# Shaping a minibinder for a lipoate–protein ligase

The site on this lipoate–protein ligase from Chloroflexota mixes strand backbone, greasy side chains and charges of both signs. Covering it strips water from its polar groups, so a binder must offer them new partners while fitting the nonpolar surface between them.

Target: MKTATLTRKIPGGKLVRLDLTYSDHIESAKITGDFFLHPEDTLEALVAVIQGTALPINPTALTAKLEQVLADNNAQLIGASPADLVAILQEALT

Starting binder, 68 residues: GVRVPMKIGGYPQILEFDTPEEALRSMNEKKAHYEELINKGEKDEKALRRLRERLSEIKMIIQILENQ

Co-folded model of the target and the binder:
């Protein structure tokens, strides 16, 4: 079981931090930062999609899944995008 | 730096800023987002209660930052 922590400032956006534990899959994930997300419970749904994702991640597929989570929850995410989150995930896992 | 405790998605965290001005800018942006969502008429009672709670908290943080 490995751990990774990565913090990145999104260009034109906000600070995002990822805290991960992983093996051949992402075992746990925590997303923090000064981005805006409403409804706040959408964060749990985003984390749920990330957790259990097999490595190596498919960035296009994972981004699309996170975009679907936002759409399903009628969520507003400002300061970071699903693509931004996936890029940080890829960097943290390499 | 300036440290601001708050919650994102139910997770407690401490946001750090280089200056009080940067912190105020960030807090005022969040305040505007909360106000916009309340004004548009959030239909979910639980979500609306949380929006009002977050708005109250952010107003207090802004007041503290303005007094530094």
């Amino acid at each position: 079981m490995k751990t990774a922590t990565l913090t990145r400032k999104i260009p034109g956006g906000k600070l995002v931090r990822l805290d991960l534990t992983y093996s051949d899959h992402i075992e746990s994930a925590k997303i923090t930062g000064d981005f805006f997300l409403h409804p706040e419970d959408t964060l749990e749904a985003l984390v749920a999609v990330i957790q259990g994702t097999a490595l190596p991640i498919n960035p296009t597929a994972l981004t699309a899944k996170l975009e679907q989570v936002l759409a399903d929850n009628n969520a507003q995410l400002i300061g970071a995008s699903p693509a931004d989150l996936v890029a940080i995930l890829q960097e943290a896992l390499t | 730096g300036v440290r601001v405790p708050m919650k994102i998605g139910g997770y407690p965290q401490i946001l750090e800023f280089d200056t009080p001005e940067e912190a105020l800018r960030s807090m005022n942006e969040k305040k505007a987002h909360y106000e916009e969502l309340i004004n548009k008429g959030e239909k979910d009672e639980k979500a609306l209660r949380r929006l009002r709670e977050r708005l109250s908290e952010i107003k207090m943080i802004i007041q503290i930052l303005e007094n530094q």

All structures and binding effects here are computed, not measured, and may be mistaken. Each variant mutates the working design, the best binder so far, and is compared with it.

## 1. R50→H

Binder R50, in the second helix, forms salt bridges with target E40 and D41. What does histidine do here?

Result: The mutation is predicted to weaken binding. H50 makes no lasting contact, and binder E42 loses its hydrogen bond to target H38. Histidine, shorter and mostly neutral, probably cannot serve this acidic patch.

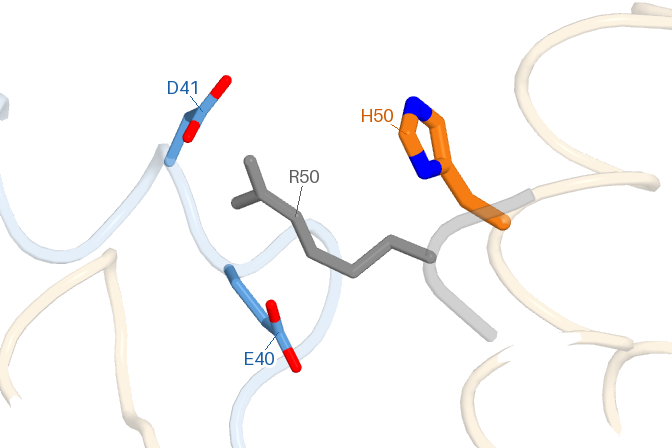
R50→H beside target E40 and D41, with the old side chain gray, the new one orange and target residues blue. Each close-up shows one of several predicted models, with close polar atoms joined by dashes; some don't hold up in repeat predictions, and the text doesn't count them.

## 2. G10→P

Binder G10, in the loop between the two strands, has no stable target contact. How does proline compare?

Result: The variant is more likely to bind, by the model, and becomes the working design. P10 grazes target L43 and E44, and binder I8 meets target T32, although binder Q13 leaves T32 and binder R50 loses target D41. Proline may help by stiffening the turn.

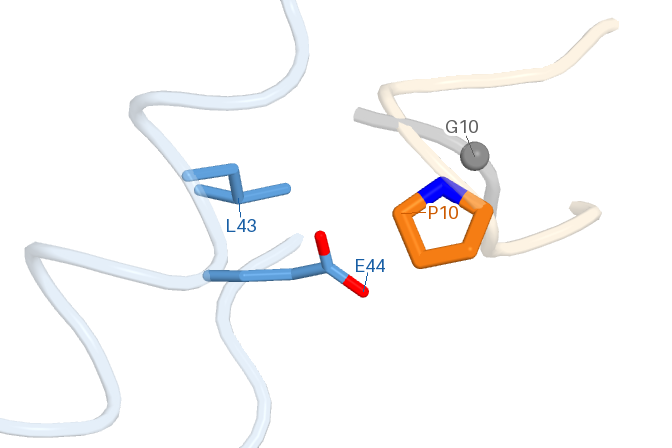
G10→P near target L43 and E44.

## 3. I8→N/P12→E/K30→R

In the binder's strands, I8 rests against target T32 and F35, while P12 has no partner. Binder K30, in the first helix, hydrogen-bonds to the backbone of target D34 and F35 and pairs with D34's charge. What follows from changing all three?

Result: Predicted binding is about the same, so the working design stays. N8 hydrogen-bonds to the backbone of target G33 and F35, and E12 touches nothing consistently. R30 keeps the backbone bonds and trades the salt bridge for contact with target F36. Gains and losses may cancel.

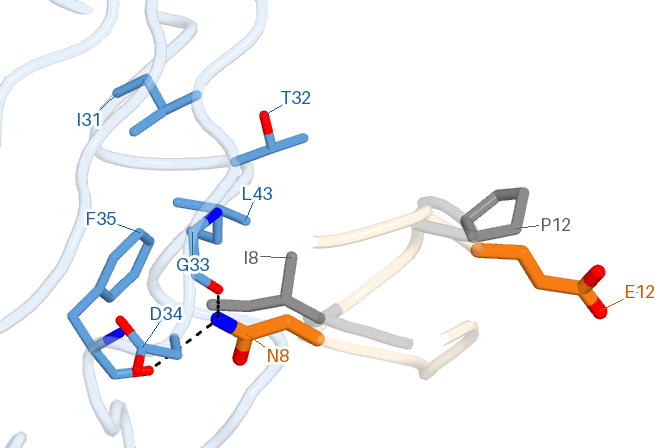
I8→N/P12→E with target T32, G33, F35 and L43.

## 4. I8→N/Q13→D/K30→R

Binder I8 and K30 hold the same contacts around target T32 to F35, and binder Q13, in the second strand, hydrogen-bonds to target G33's backbone. How does this combination fare?

Result: It is expected to reduce affinity and is dropped. D13 bonds to target T32 instead of G33, N8's backbone bonding is limited to G33, and R30 behaves as before. Comparison with variant 3 suggests that the shorter aspartate is responsible, though position 12 also differs.

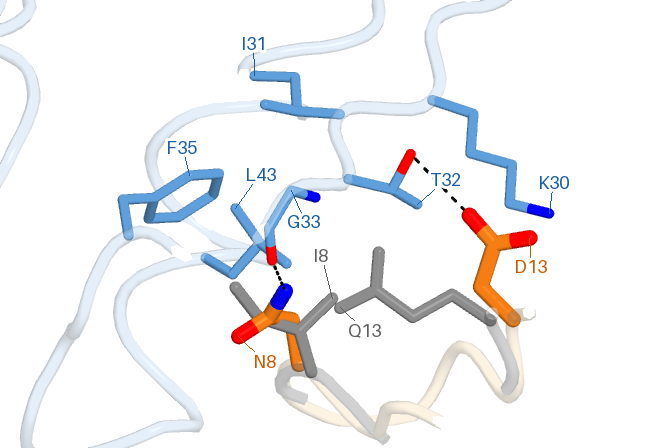
I8→N/Q13→D with target K30, T32, G33 and F35.

## 5. P12→E

Binder P12 has no regular partner on the target. Does glutamate alone change anything?

Result: Binding is predicted to be essentially unchanged, and the mutation is not kept. E12 only brushes target K30, probably too lightly to matter.

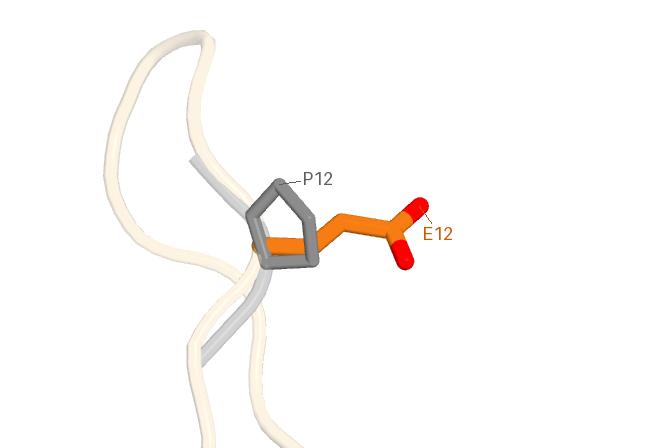
P12→E, with no target residue close enough to draw.

## 6. I8→N/E22→V/K30→R

Binder I8 again lies against target T32 and F35, and binder K30 holds the target's D34–F35 loop. Binder E22, in the first helix, makes no persistent contact. What is the net effect?

Result: The mutations are predicted to strengthen binding, and all three enter the working design. N8 bonds to the backbone of target G33 and F35, while R30 bonds to that of D34 and F35 and leans on F36. Satisfying backbone groups plausibly helps, but variant 3 does so without a gain. V22 has no partner, so the contacts leave the difference unexplained.

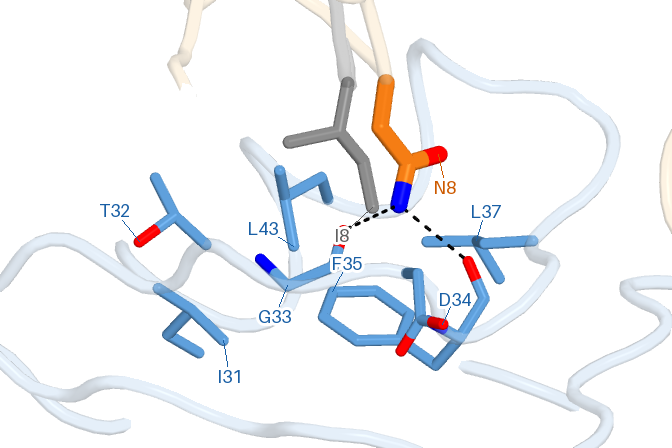
I8→N with target T32, G33, D34 and F35.

## 7. P10→G/V22→E/D44→S

Binder P10 sits against target L43, whereas binder V22 and the loop residue D44 have no stable contacts. What happens when two earlier mutations are reversed and serine is added?

Result: By the model, this variant is far less likely to bind, and it is discarded. No reliable complex emerges. A looser turn would fit variant 2, but the three mutations cannot be separated.

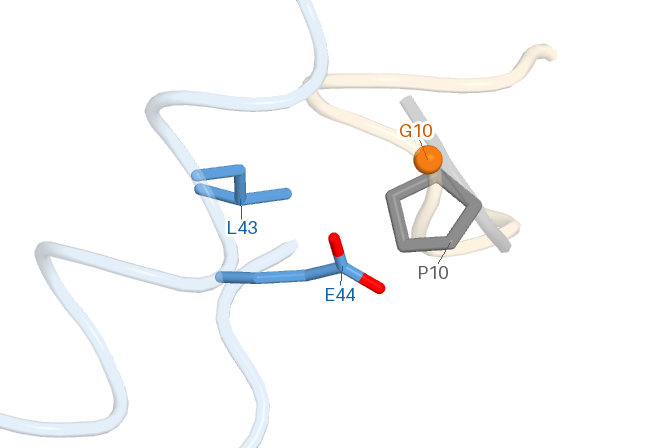
P10→G near target L43 and E44, with the variant laid onto the earlier design's pose.

## 8. P12→E

Binder P12 still lacks a partner, but the working design now carries N8, V22 and R30. How does glutamate behave in this setting?

Result: This time it is expected to reduce affinity, so proline stays. E12 finds no partner, and binder P10 adds contact with target E44. These contacts do not explain the decline.

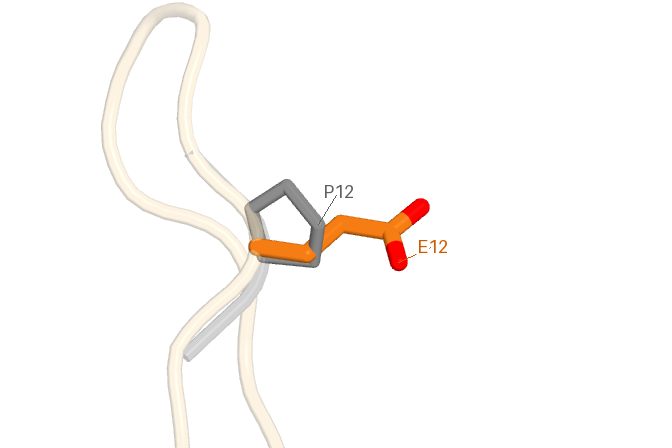
P12→E, with no target residue within drawing range.

## 9. Y11→Q/R30→F/H33→F

Binder Y11, in the second strand, lies against target K30, T32 and L43. Binder R30 holds the target's D34–F35 backbone, and binder H33, a helical turn away, contacts target F36 and I78. How does moving the aromatic rings around affect binding?

Result: The variant is predicted to weaken binding sharply and is set aside. Its placement is too uncertain to read contacts. Phenylalanine cannot supply arginine's hydrogen bonds, and glutamine lacks tyrosine's broad face, so either could contribute.

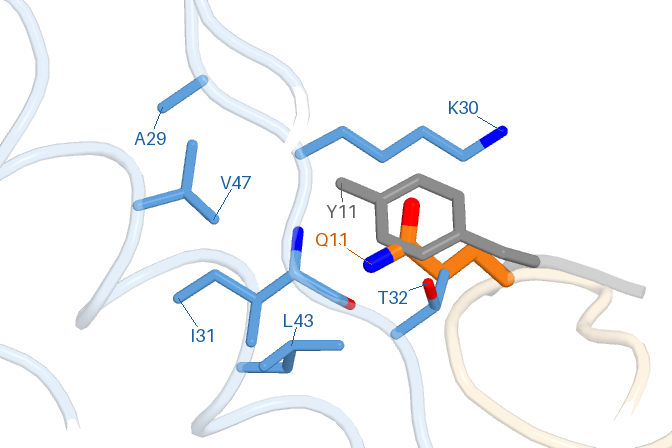
Y11→Q near target K30, T32, L43 and V47, with the variant laid onto the earlier design's pose.

## 10. E29→M/R30→K/H33→A

Binder E29 forms a salt bridge with target K14, next to binder R30 on the target's D34–F35 loop and binder H33 on target F36 and I78. What comes of remodelling this helix face?

Result: A large drop in affinity is expected, and the working design stands. The model finds no dependable binding arrangement. Lysine serves at position 30 in earlier designs, so the lost charge at 29 or ring at 33 seems the likelier cause.

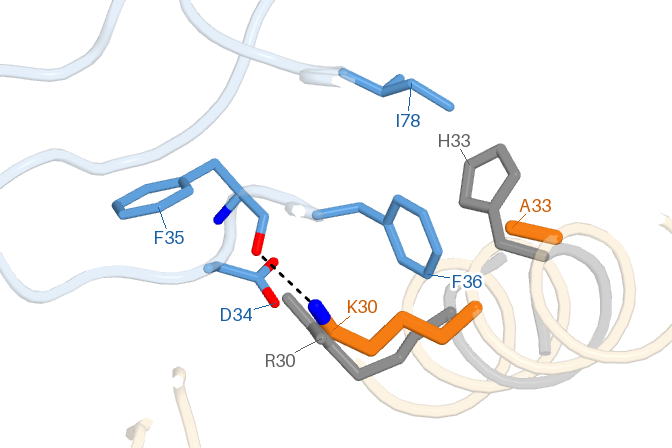
R30→K/H33→A with target D34, F35, F36 and I78.

## 11. P10→D/R30→Y/H33→V

Binder P10 touches target L43, while binder R30 and H33 flank target F36. How do aspartate, tyrosine and valine compare?

Result: The model makes binding much less likely and cannot place the variant with confidence, so nothing is kept. Aspartate would bring negative charge near target E44, and the helix loses a cationic hydrogen-bond donor and histidine's ring. Any of these could matter.

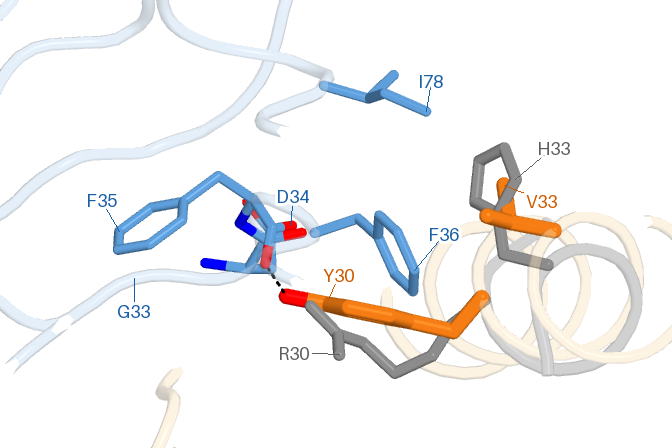
R30→Y/H33→V with target D34, F35, F36 and I78.

## 12. N8→S/Y11→F/R30→S

Binder N8 and R30 bond to the target backbone from G33 to F35, and binder Y11 covers target K30, T32 and L43. What do smaller side chains do?

Result: Binding is predicted to weaken greatly, and the variant is dropped. No trustworthy complex appears. The serines may be too short to reach the backbone, though the loss of tyrosine's hydroxyl is not tested separately.

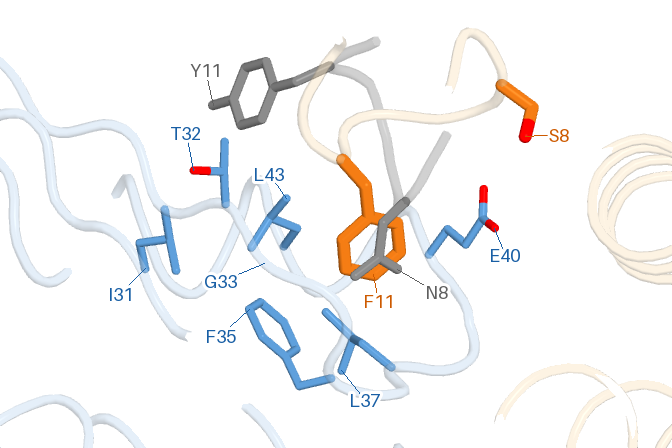
Y11→F/N8→S with target T32, G33, F35 and L43.

## 13. G9→Y/Q13→G/R30→K

The backbone of binder G9, in the turn, hydrogen-bonds to target E40. Binder Q13 bonds to target G33, and binder R30 to target D34 and F35. What does this set change?

Result: These mutations are expected to reduce affinity markedly and are not kept. Y9 lies against target E40 and D41 without the backbone bond, G13 only skims target K30 and T32, and binder K30 merely brushes the target loop. Losing hydrogen bonds across the interface probably outweighs the added packing.

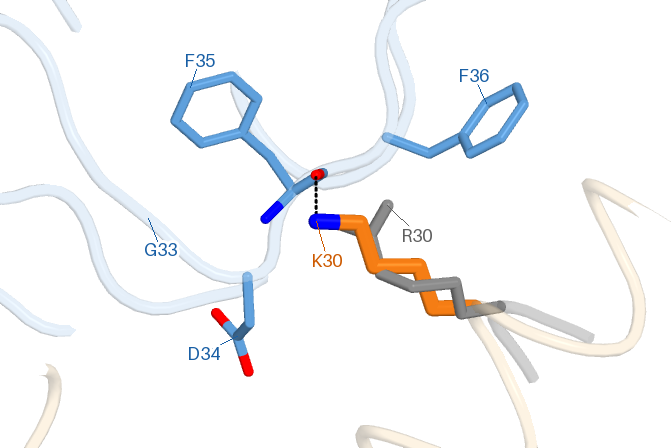
R30→K with target G33, D34, F35 and F36.

## 14. Q13→D

Binder Q13 rests on target G33 and bonds to its backbone. What does aspartate do alone?

Result: The variant is less likely to bind, by the model, so glutamine stays. As in variant 4, D13 bonds to target T32 instead, and binder Y11 loses contact with T32. The likely cost is giving up a backbone bond for a charge that finds no salt bridge.

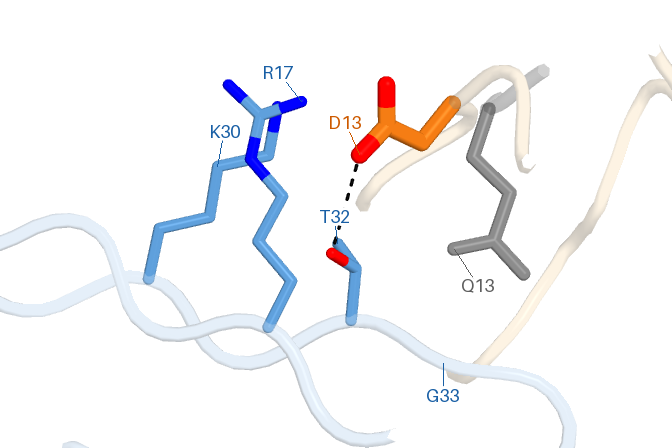
Q13→D with target R17, K30, T32 and G33.

## 15. P12→E/Q13→D/V22→E

Binder Q13 holds target G33, while binder P12 and V22 have no lasting partners. What happens when all three become acidic?

Result: Together they are expected to enhance affinity, and this becomes the working design. E12's backbone hydrogen-bonds to target K30. D13 forms salt bridges with target R17 and K30, despite the like charge of nearby target D19, and E22 pairs with target K9. Binder Y11 reaches target V47, while binder N8 loses its bond to target F35.

P12→E and Q13→D are each predicted to weaken binding alone in this background. Replacing proline frees a backbone NH, which may let the strand settle where aspartate reaches the basic residues. The share due to V22→E is not isolated.

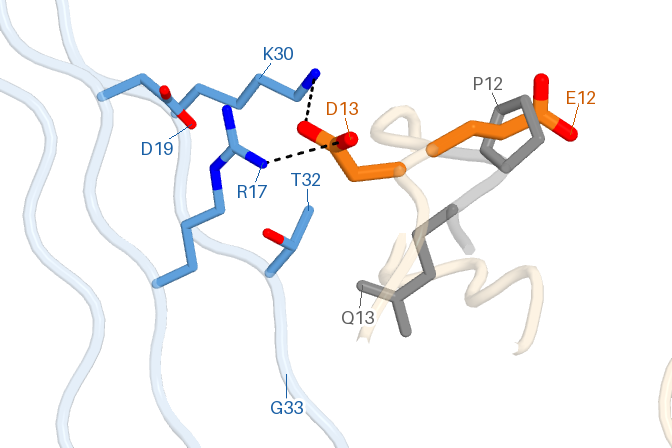
Q13→D/P12→E with target R17, D19, K30, T32 and G33.

## 16. N8→L

Binder N8 lies against target T32 and bonds to target G33's backbone. How does a nonpolar residue of similar size compare?

Result: Leucine is predicted to weaken binding severely, so asparagine remains. L8 keeps no consistent target contact, and its side chain cannot hydrogen-bond. Isoleucine does make contacts here in earlier designs, so shape or the changed surroundings probably matter as well as polarity.

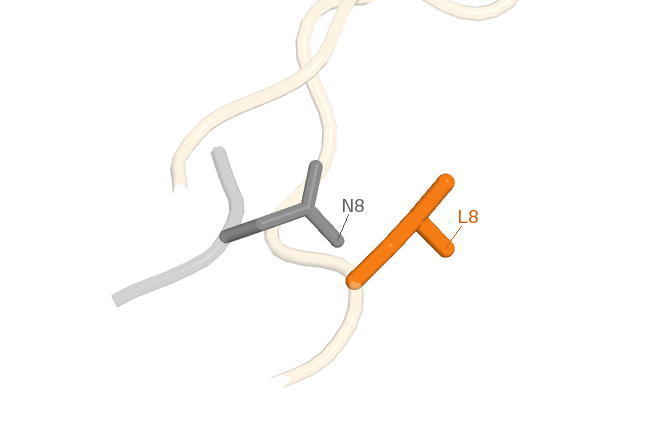
N8→L, with the old binder laid onto the new pose and no target residue close enough to draw.

## The resulting design

Variant 15 is the best overall and is far more likely to bind than the start, by the model, with a confidently predicted interface. It carries I8→N/G10→P/P12→E/Q13→D/K30→R, and position 22 is back to glutamate.

Final binder: GVRVPMKNGPYEDILEFDTPEEALRSMNERKAHYEELINKGEKDEKALRRLRERLSEIKMIIQILENQ

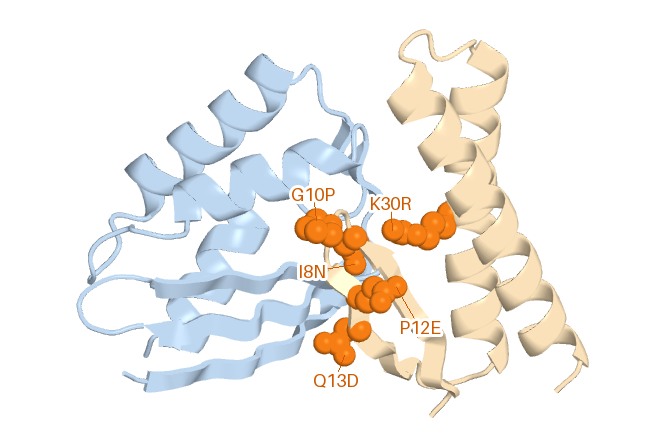
The whole final complex, with the target pale blue, the binder pale orange and side chains that differ from the start as orange spheres.

## What this target wants

The predictions favor hydrogen-bond donors for the target's G33–F35 backbone, supplied by binder N8 and R30. They favor proline at binder position 10 and keeping binder Y11 against target K30, L43 and V47. Binder H33, Y34, L37 and L51 cover target F36, H38 and I78 with rings and nonpolar chains, though none is tested alone.

Charges work best in the model when paired: binder R50 and R54 with target E40 and D41, binder E29 with target K14, and binder E22 with target K9. Binder D13 suits target R17 and K30, but is favored only when introduced with binder E12 and E22.

The predictions argue against histidine at binder position 50, leucine at 8, and an acid added alone at 12 or 13. They also disfavor every tested combination that changes binder R30 along with other contact residues, although those variants cannot assign the loss to one position.